# Substitutions in a nanobody against a bacterial SnoaL-like domain-containing protein

Target, the SnoaL-like domain-containing protein: MSQQHLVDACRKAFTGFGRNDRSDLVAALADDVVFEFSDSLPYGGAYTGKEEFLAFWAHVYKEYEYFNYDARVVVESDGYIFVPVVARAKTKTGFSMENEHLFLFKVSDGKITYGRIYADTARGRDVLEGREPRRYPKLVLS

Starting nanobody, numbered sequentially along the chain: QVQLVESGGGLVQAEGSLRLSCLVSGDLLRKNGLGWYRQAPGKQREFVARISARGNTKYADSVRGRFTISKDNSKKTLYLQMGSLQPEDTAVYYCRLLGVNSYWGQGTQVTVSS

The predicted pose of the binder on its target:
């Protein structure tokens, strides 16, 4: 079963430079998809189903004026899709960060059944607490 | 270790009620979505109901209005209240932990006689 449409959906979701077009990605989610982010930040935890997947972003936008991704690659292998990104974000209280993330998606029967963000949560905590981390001296994918 | 232990099944007459329980190890009930699935003889396992870590519920159309999923985090227990039971509800009922991988209990038999 070809995974190219899922790769394309991920590109649209993570390369829109603030347009945030996740419609194709949402269409590819399994009905019982689980999406996770570290519970060390206020919007973390487990989200179940398509509706809660969308609600994750609503929780993020409670804290941030913007949160934009810049993906360079989308890698698919053995039923997984990996999307390393650089996030650029600003809290509603005015503190900015760069934050390297890795999105992991698990694929089964042409649908995404699981997703997880790996992120530099210390940088996220810093901006939420009113501190700005230094810009990265070197980005892994530039 | 993930442990899911179902109980509360049994034999019941049509139009009767049962409450199934699933004891969930650790803090998994609070932090994860869980669900009930069932498998009748000769059929594939099918979705019955789920509850997310955040409390949002979803039901299969065939049980909506008759079954209620709930949980009690202090007792580490997931529940399925089954009402207006019909012979077609006869199945082994399984508790499932949702996530990157699925974990299943061993199941509890529900038999609805006419």
């Amino acid at each position: 079963m070809s995974q190219q449409h899922l790769v394309d959906a991920c590109r649209k979701a993570f390369t829109g430079f603030g347009r945030n077009d996740r419609s194709d990605l949402v269409a590819a989610l399994a009905d019982d998809v689980v999406f996770e982010f570290s519970d060390s930040l206020p919007y973390g935890g487990a989200y179940t189903g398509k509706e809660e997947f969308l609600a994750f972003w609503a929780h993020v936008y409670k804290e941030y004026e913007y949160f934009n991704y810049d993906a360079r690659v989308v890698v698919e292998s053995d039923g997984y899709i990996f999307v390393p990104v650089v996030a650029r974000a600003k809290t509603k209280t005015g503190f900015s960060m760069e934050n390297e993330h890795l999105f992991l998606f698990k694929v089964s029967d042409g649908k995404i059944t699981y997703g997880r963000i790996y992120a530099d949560t210390a940088r996220g905590r810093d901006v939420l607490e009113g501190r700005e981390p230094r810009r990265y001296p070197k980005l892994v994918l530039s | 270790q993930v442990q899911l232990v179902e109980s509360g099944g049994g034999l019941v007459q049509a139009e009767g009620s049962l409450r199934l329980s699933c004891l969930v190890s650790g803090d998994l009930l609070r932090k994860n979505g869980l669900g009930w699935y069932r498998q009748a003889p000769g059929k594939q396992r099918e979705f019955v109901a789920r509850i997310s870590a955040r409390g949002n519920t979803k039901y299969a159309d065939s049980v909506r209005g008759r079954f209620t999923i709930s949980k009690d985090n202090s007792k580490k227990t997931l529940y399925l209240q089954m009402g207006s039971l019909q012979p077609e509800d006869t199945a082994v009922y399984y508790c499932r932990l949702l996530g990157v991988n699925s974990y299943w209990g061993q199941g509890t038999q529900v038999t609805v006689s006419s």

Every structure and binding outcome here is a computed prediction, with no experimental measurement behind it.

## L98F

The first mutant replaces L98 in the binder's CDR3, which only grazes target V34 and T48. Under L98F, interaction with the target is predicted to be favoured, and the mutant becomes the running best.

F98 rests against target D32 and T48. The larger, flatter ring probably covers surface that leucine can hardly reach.

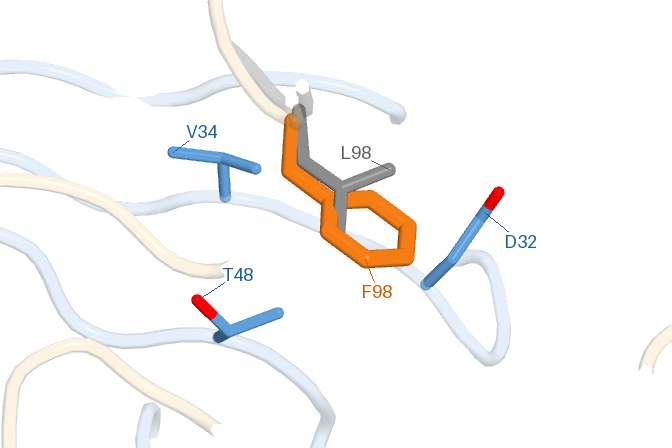
L98F beside target D32, V34 and T48, with the old side chain gray, the new one orange and the target's residues blue. Each close-up shows one of several predicted models, with close polar atoms joined by dashes; only those that persist from model to model count as bonds in the text.

## N32R+R96Y

Binder N32 in CDR1 lightly touches target E36, while R96 in CDR3 forms a salt bridge with target D32. The N32R+R96Y form is expected to grip the target far less tightly, and it is dropped.

No reliable bound structure emerges. Losing the salt bridge is a plausible cause, but the pair does not separate that from the effect of a long arginine at binder position 32.

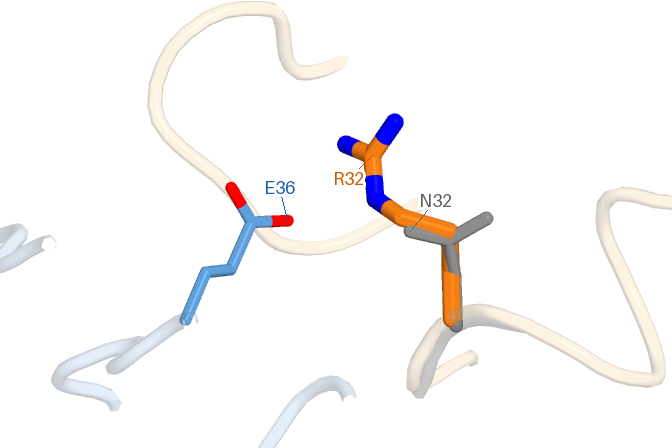
N32R near target E36, with the mutant overlaid on the earlier design's pose.

## K31R+G99S

K31 in CDR1 brushes target D39 and A46, and G99 in CDR3 brushes target V34 and Y114. K31R+G99S seems to diminish predicted affinity, so the running best stands.

Both new residues keep the same faint contacts, which leaves the loss unexplained.

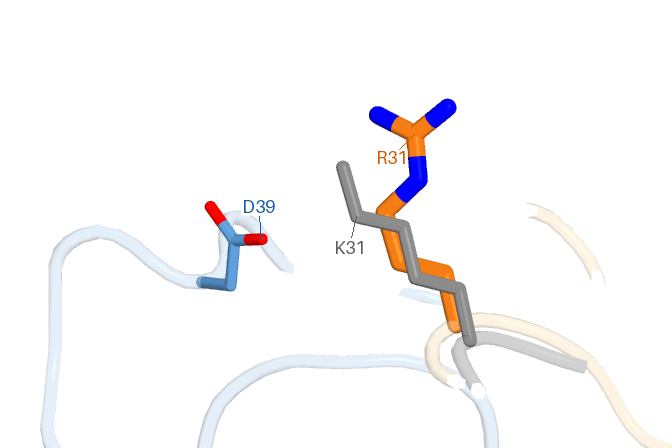
K31R beside target D39.

## L29A+N32Y

Both substitutions lie in CDR1, where L29 has no lasting contact with the target and N32 just reaches target E36. With L29A+N32Y, the modelled association seems to improve, and both join L98F in the running best.

A29 still makes no steady contact, but Y32 hydrogen-bonds to target E36 and lies against E36 and A46. Elsewhere, binder R54 gains a hydrogen bond to the backbone of target A46, while binder N56 loses its packing against target E52 and binder V100 its backbone bond to target K106. Tyrosine, offering a ring for packing and a hydroxyl for the carboxylate, looks the likelier contributor, though this pair cannot establish that.

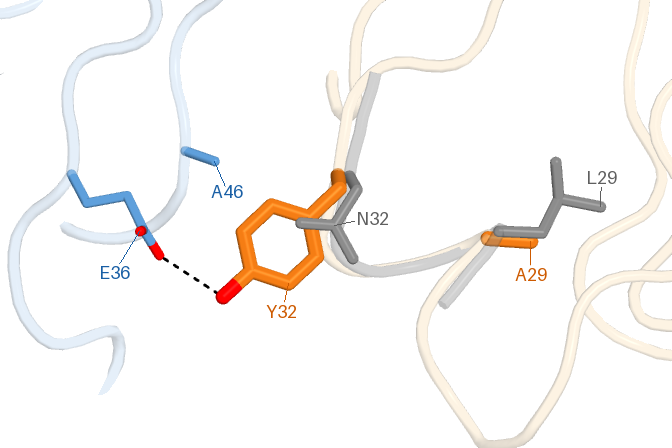
L29A+N32Y, shown with target E36 and A46.

## R50I

In the running best, R50 in CDR2 hydrogen-bonds to the backbone of target D31 and leans on T48. The predicted verdict on R50I is a large loss, so arginine stays.

I50 still meets T48, but its side chain cannot donate a hydrogen bond. Binder R54 also gives up its bond to the target A46 backbone and settles against E52. Packing alone seems a poor replacement for a long, positive side chain beside the target's acidic D31 and D32.

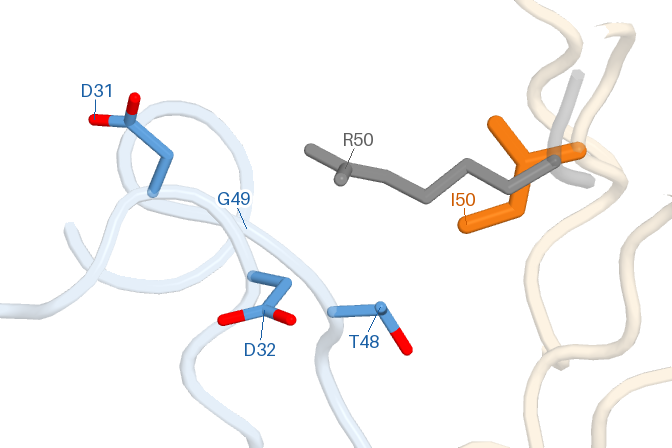
R50I beside target D31, D32, T48 and G49.

## G99S

This mutant changes only binder G99, which sits at the edge of contact with target V34 and Y114. Introduced alone, G99S is computed to be roughly neutral for binding, and it is not kept.

Serine touches the same residues just as lightly. This points to K31R as the cause of the earlier loss with K31R+G99S, although the running best has changed in between.

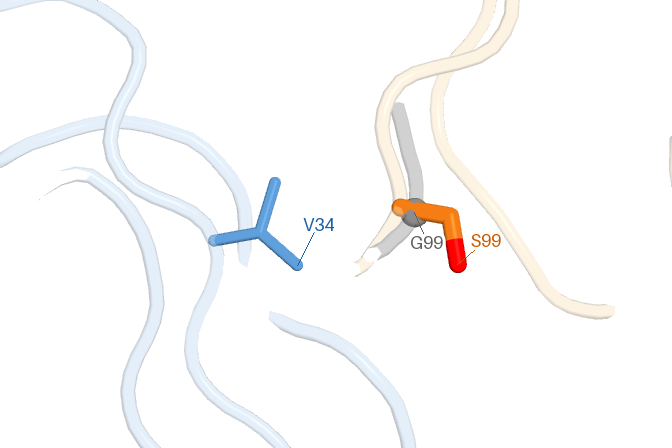
G99S beside target V34.

## N101Y

N101 in CDR3 forms a hydrogen bond with target K106. Under N101Y, interaction with the target is predicted to be essentially unaffected, and the running best keeps asparagine.

Y101 loses the hydrogen bond and only skims target Y80 and K106. Either that bond contributes little or the ring's weak contacts make up for it.

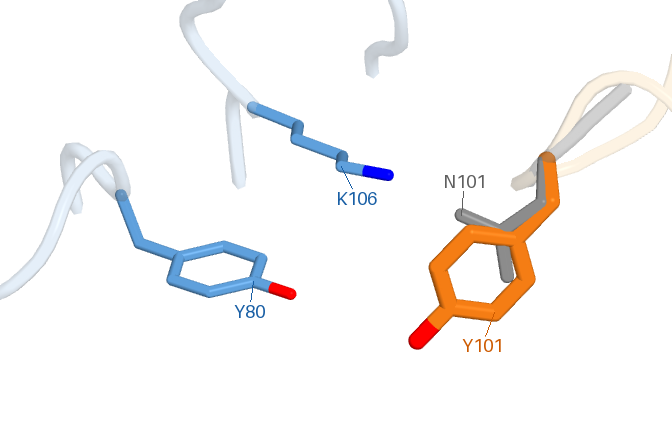
N101Y beside target Y80 and K106.

## G33L+R96S

G33 in CDR1 makes slight contact with target T48, and binder R96 pairs with the charge of target D32. The G33L+R96S form is expected to hold the target much less tightly and is set aside.

The mutant cannot be placed on the target with confidence. It adds bulk where there was no side chain and also removes a salt bridge, and either change could be responsible.

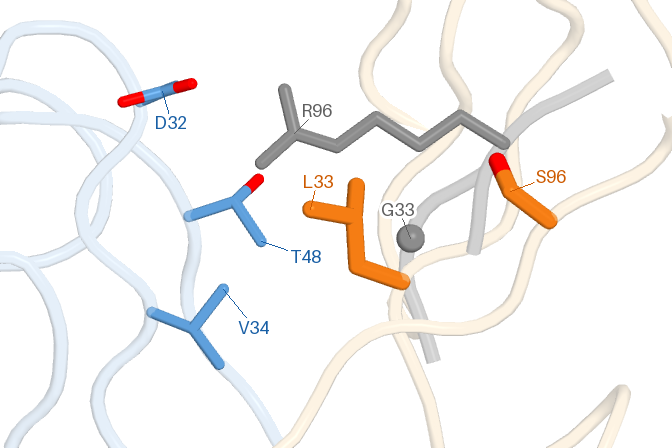
G33L+R96S, shown with target D32, V34 and T48.

## G33L

Here binder G33, next to target T48, is replaced while R96 stays in place. G33L seems to diminish predicted affinity sharply, so glycine remains.

Again there is no dependable pose. Leucine may crowd the target surface or disturb a backbone shape that relies on glycine. Because G33L is so damaging alone, the preceding pair tells us little about R96S.

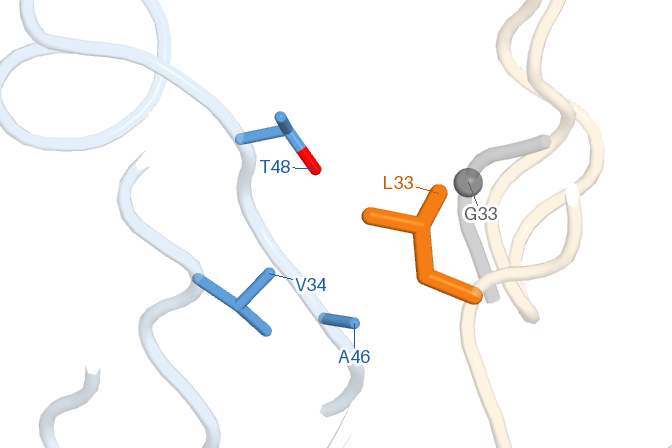
G33L beside target V34, A46 and T48.

## R54K

R54 in CDR2 hydrogen-bonds to the backbone of target G44 and A46, and both bonds to and lies against Y47. With R54K, the modelled association seems to hold, and the running best is unchanged.

K54 retains the G44 bond and the packing against Y47 but loses the other bonds. Arginine's fuller hydrogen-bond network therefore appears dispensable.

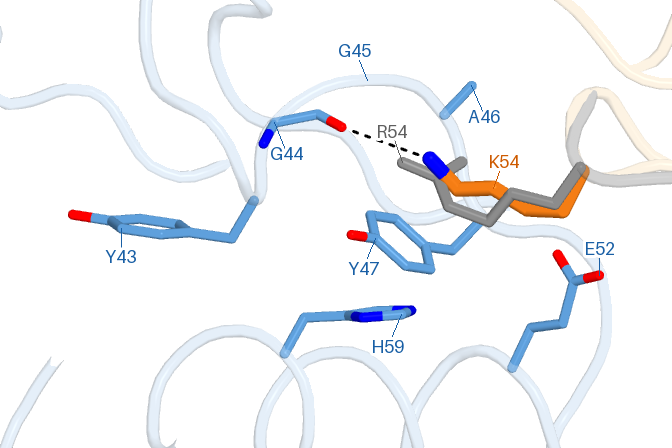
R54K among target residues including G44, A46, Y47 and E52.

## R50E+N101F

Binder R50 contacts target T48 and the D31 backbone, while binder N101 bonds to target K106. The computed verdict on R50E+N101F is a heavy loss, and neither substitution is kept.

The bound arrangement is too uncertain to read contacts from. Glutamate would bring a negative charge close to target D31 and D32. Since R50I is damaging and a ring at binder position 101 is tolerated in N101Y, R50E is the stronger suspect, though it is not isolated.

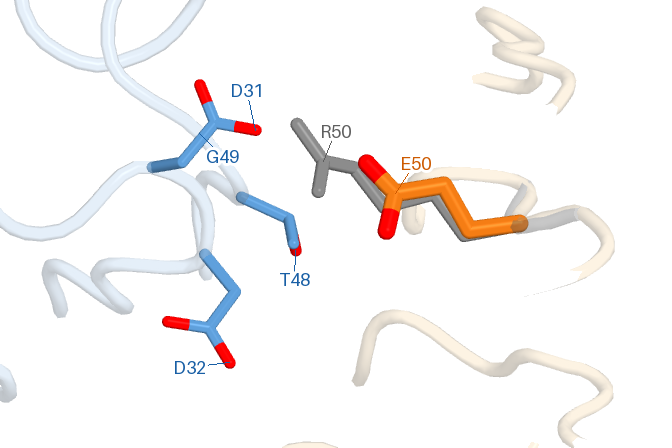
R50E near target D31, D32, T48 and G49, overlaid on the earlier design's pose.

## S52W

S52 in CDR2 makes a hydrogen bond to E52, on a target helix. Introduced into this binder, S52W is a major setback for predicted binding, so serine stays.

No convincing pose is found. Tryptophan removes the hydroxyl that serves the glutamate and is probably too large for the space that serine occupies.

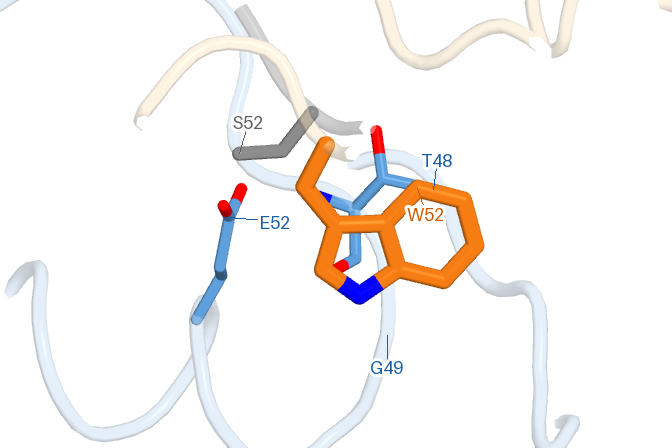
S52W beside target T48, G49 and E52.

## G33F+R50S

Both binder positions face target T48: G33 grazes it, and R50 rests on it while bonding to the target D31 backbone. Under G33F+R50S, interaction with the target is predicted to be strongly disfavoured, and the mutant is discarded.

There is no trustworthy complex to inspect. The outcome agrees with G33L and R50I, suggesting that added bulk at position 33, the loss of arginine at 50, or both are to blame.

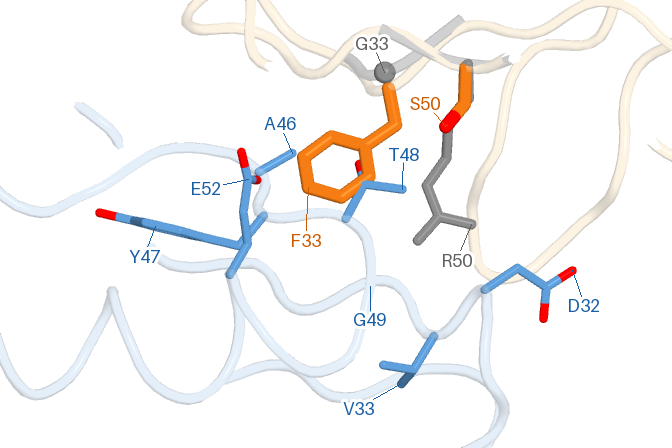
G33F+R50S overlaid on the earlier design's pose, near target residues including D32, A46, Y47 and T48.

## V100F

V100 in CDR3 sits against target Y114. The V100F form is expected to grip the target more tightly, and it becomes the running best.

F100 keeps the Y114 contact, extends to target Y80 and K106, and restores the backbone hydrogen bond to K106. Binder R54 also gains a salt bridge with target E52. The tyrosine rings and the hydrocarbon stem of the lysine probably form a patch that phenylalanine fills better than valine does.

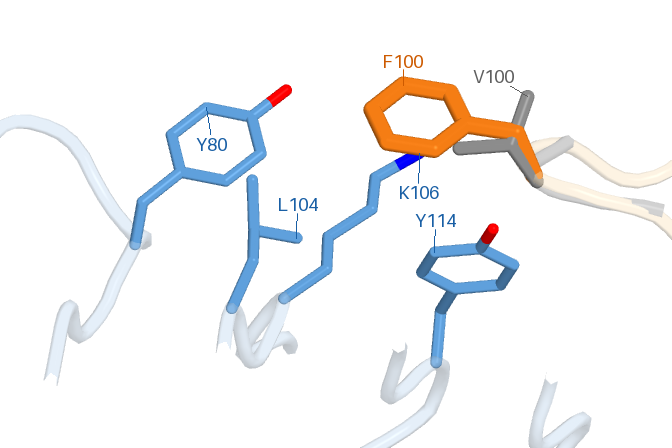
V100F beside target Y80, L104, K106 and Y114.

## R50K+R54W

Binder R50 now touches target D31, D32, T48 and G49 only lightly. Binder R54 bonds to the target A46 backbone, lies against Y47 and forms a salt bridge with E52. R50K+R54W seems to diminish computed affinity and is not carried forward.

K50 retains only a faint contact with D31. W54 loses the salt bridge, but keeps the A46 bond and packs against G44 and Y47. Lysine's shorter reach or the changes around tryptophan could each account for the loss.

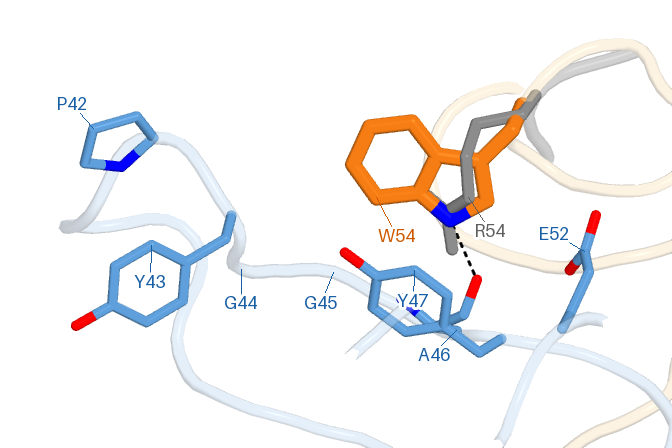
R54W among target residues including G44, A46, Y47 and E52.

## R54F

This mutant changes binder R54 alone, with its contacts to target A46, Y47 and E52. With R54F, the predicted association seems to hold, and arginine remains in the running best.

F54 keeps only the packing against Y47, while binder R50 settles onto target T48. Arginine, lysine and phenylalanine all meet Y47 and fare alike, so that packing may matter more than charge. This also shifts suspicion in the preceding pair toward R50K, although tryptophan's extra bulk is not ruled out.

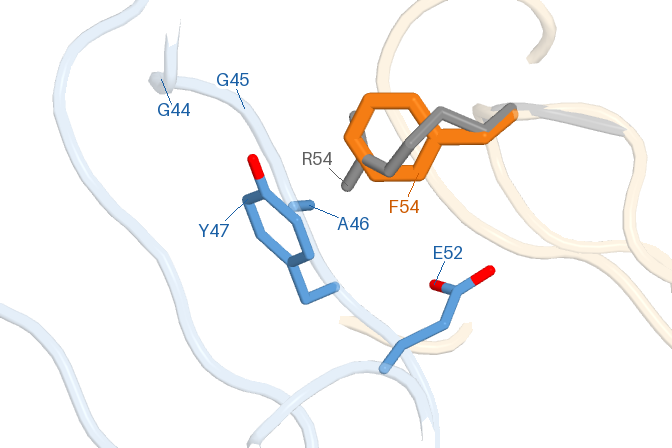
R54F beside target G44, G45, A46, Y47 and E52.

## Y32N

Binder Y32, which bonds to target E36 and lies against E36 and A46, returns to the starting asparagine. The predicted verdict on Y32N is a loss, so tyrosine stays.

N32 makes no stable contact. Binder R54 also loses its bond to the target A46 backbone and exchanges its salt bridge with E52 for simple packing. Because A29 is still present, the reversion isolates a contribution from tyrosine, which may both engage the target and steady the neighbouring CDR2 contacts.

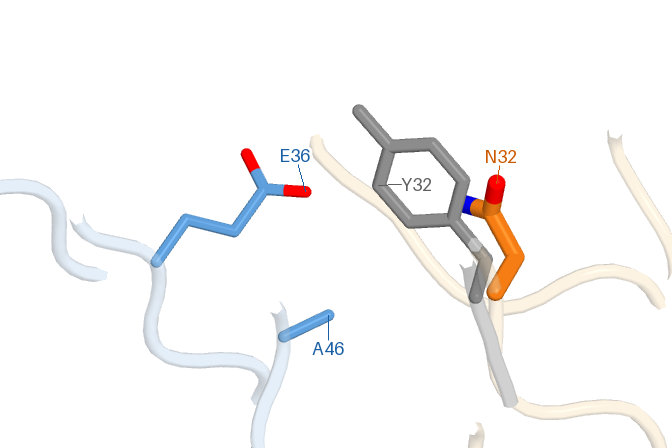
Y32N beside target E36 and A46.

## The final design: L29A+N32Y+L98F+V100F

The best design overall carries L29A+N32Y+L98F+V100F. It is predicted to bind far better than the starting nanobody, and its interface is modelled with confidence.

Final sequence: QVQLVESGGGLVQAEGSLRLSCLVSGDLARKYGLGWYRQAPGKQREFVARISARGNTKYADSVRGRFTISKDNSKKTLYLQMGSLQPEDTAVYYCRLFGFNSYWGQGTQVTVSS

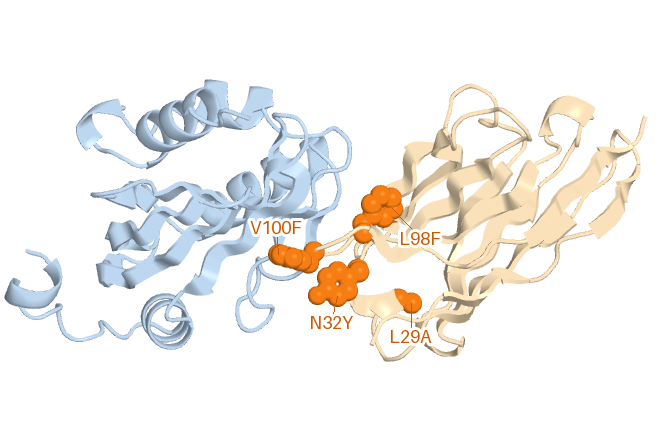
The whole final complex, with the target pale blue, the binder pale orange and the side chains that differ from the start as orange spheres.

## What this target wants from a binder

The predictions favour aromatic side chains at three binder positions where smaller residues make limited contact. Y32 supplies a ring and a hydroxyl to the target's E36 and A46 region, F98 covers target D32 and T48, and F100 fits against target Y80, K106 and Y114. L29A travels with them but has no demonstrated benefit.

Around these rings, the predictions favour keeping glycine at binder position 33, arginine at 50 near target D31, and a small hydrogen-bonding serine at 52 facing target E52. Binder R96, paired with target D32, and binder N56, bonded to target E52, are reasonable to retain, although neither is tested alone. Binder position 54 accepts arginine, lysine or phenylalanine against target Y47, while 99 tolerates serine and 101 tyrosine, all without a clear gain.

The changes to avoid, on these predictions, are bulk at binder positions 33 and 52, replacement of R50, and probably K31R. Larger side chains appear to help only where there is open target surface for them to cover.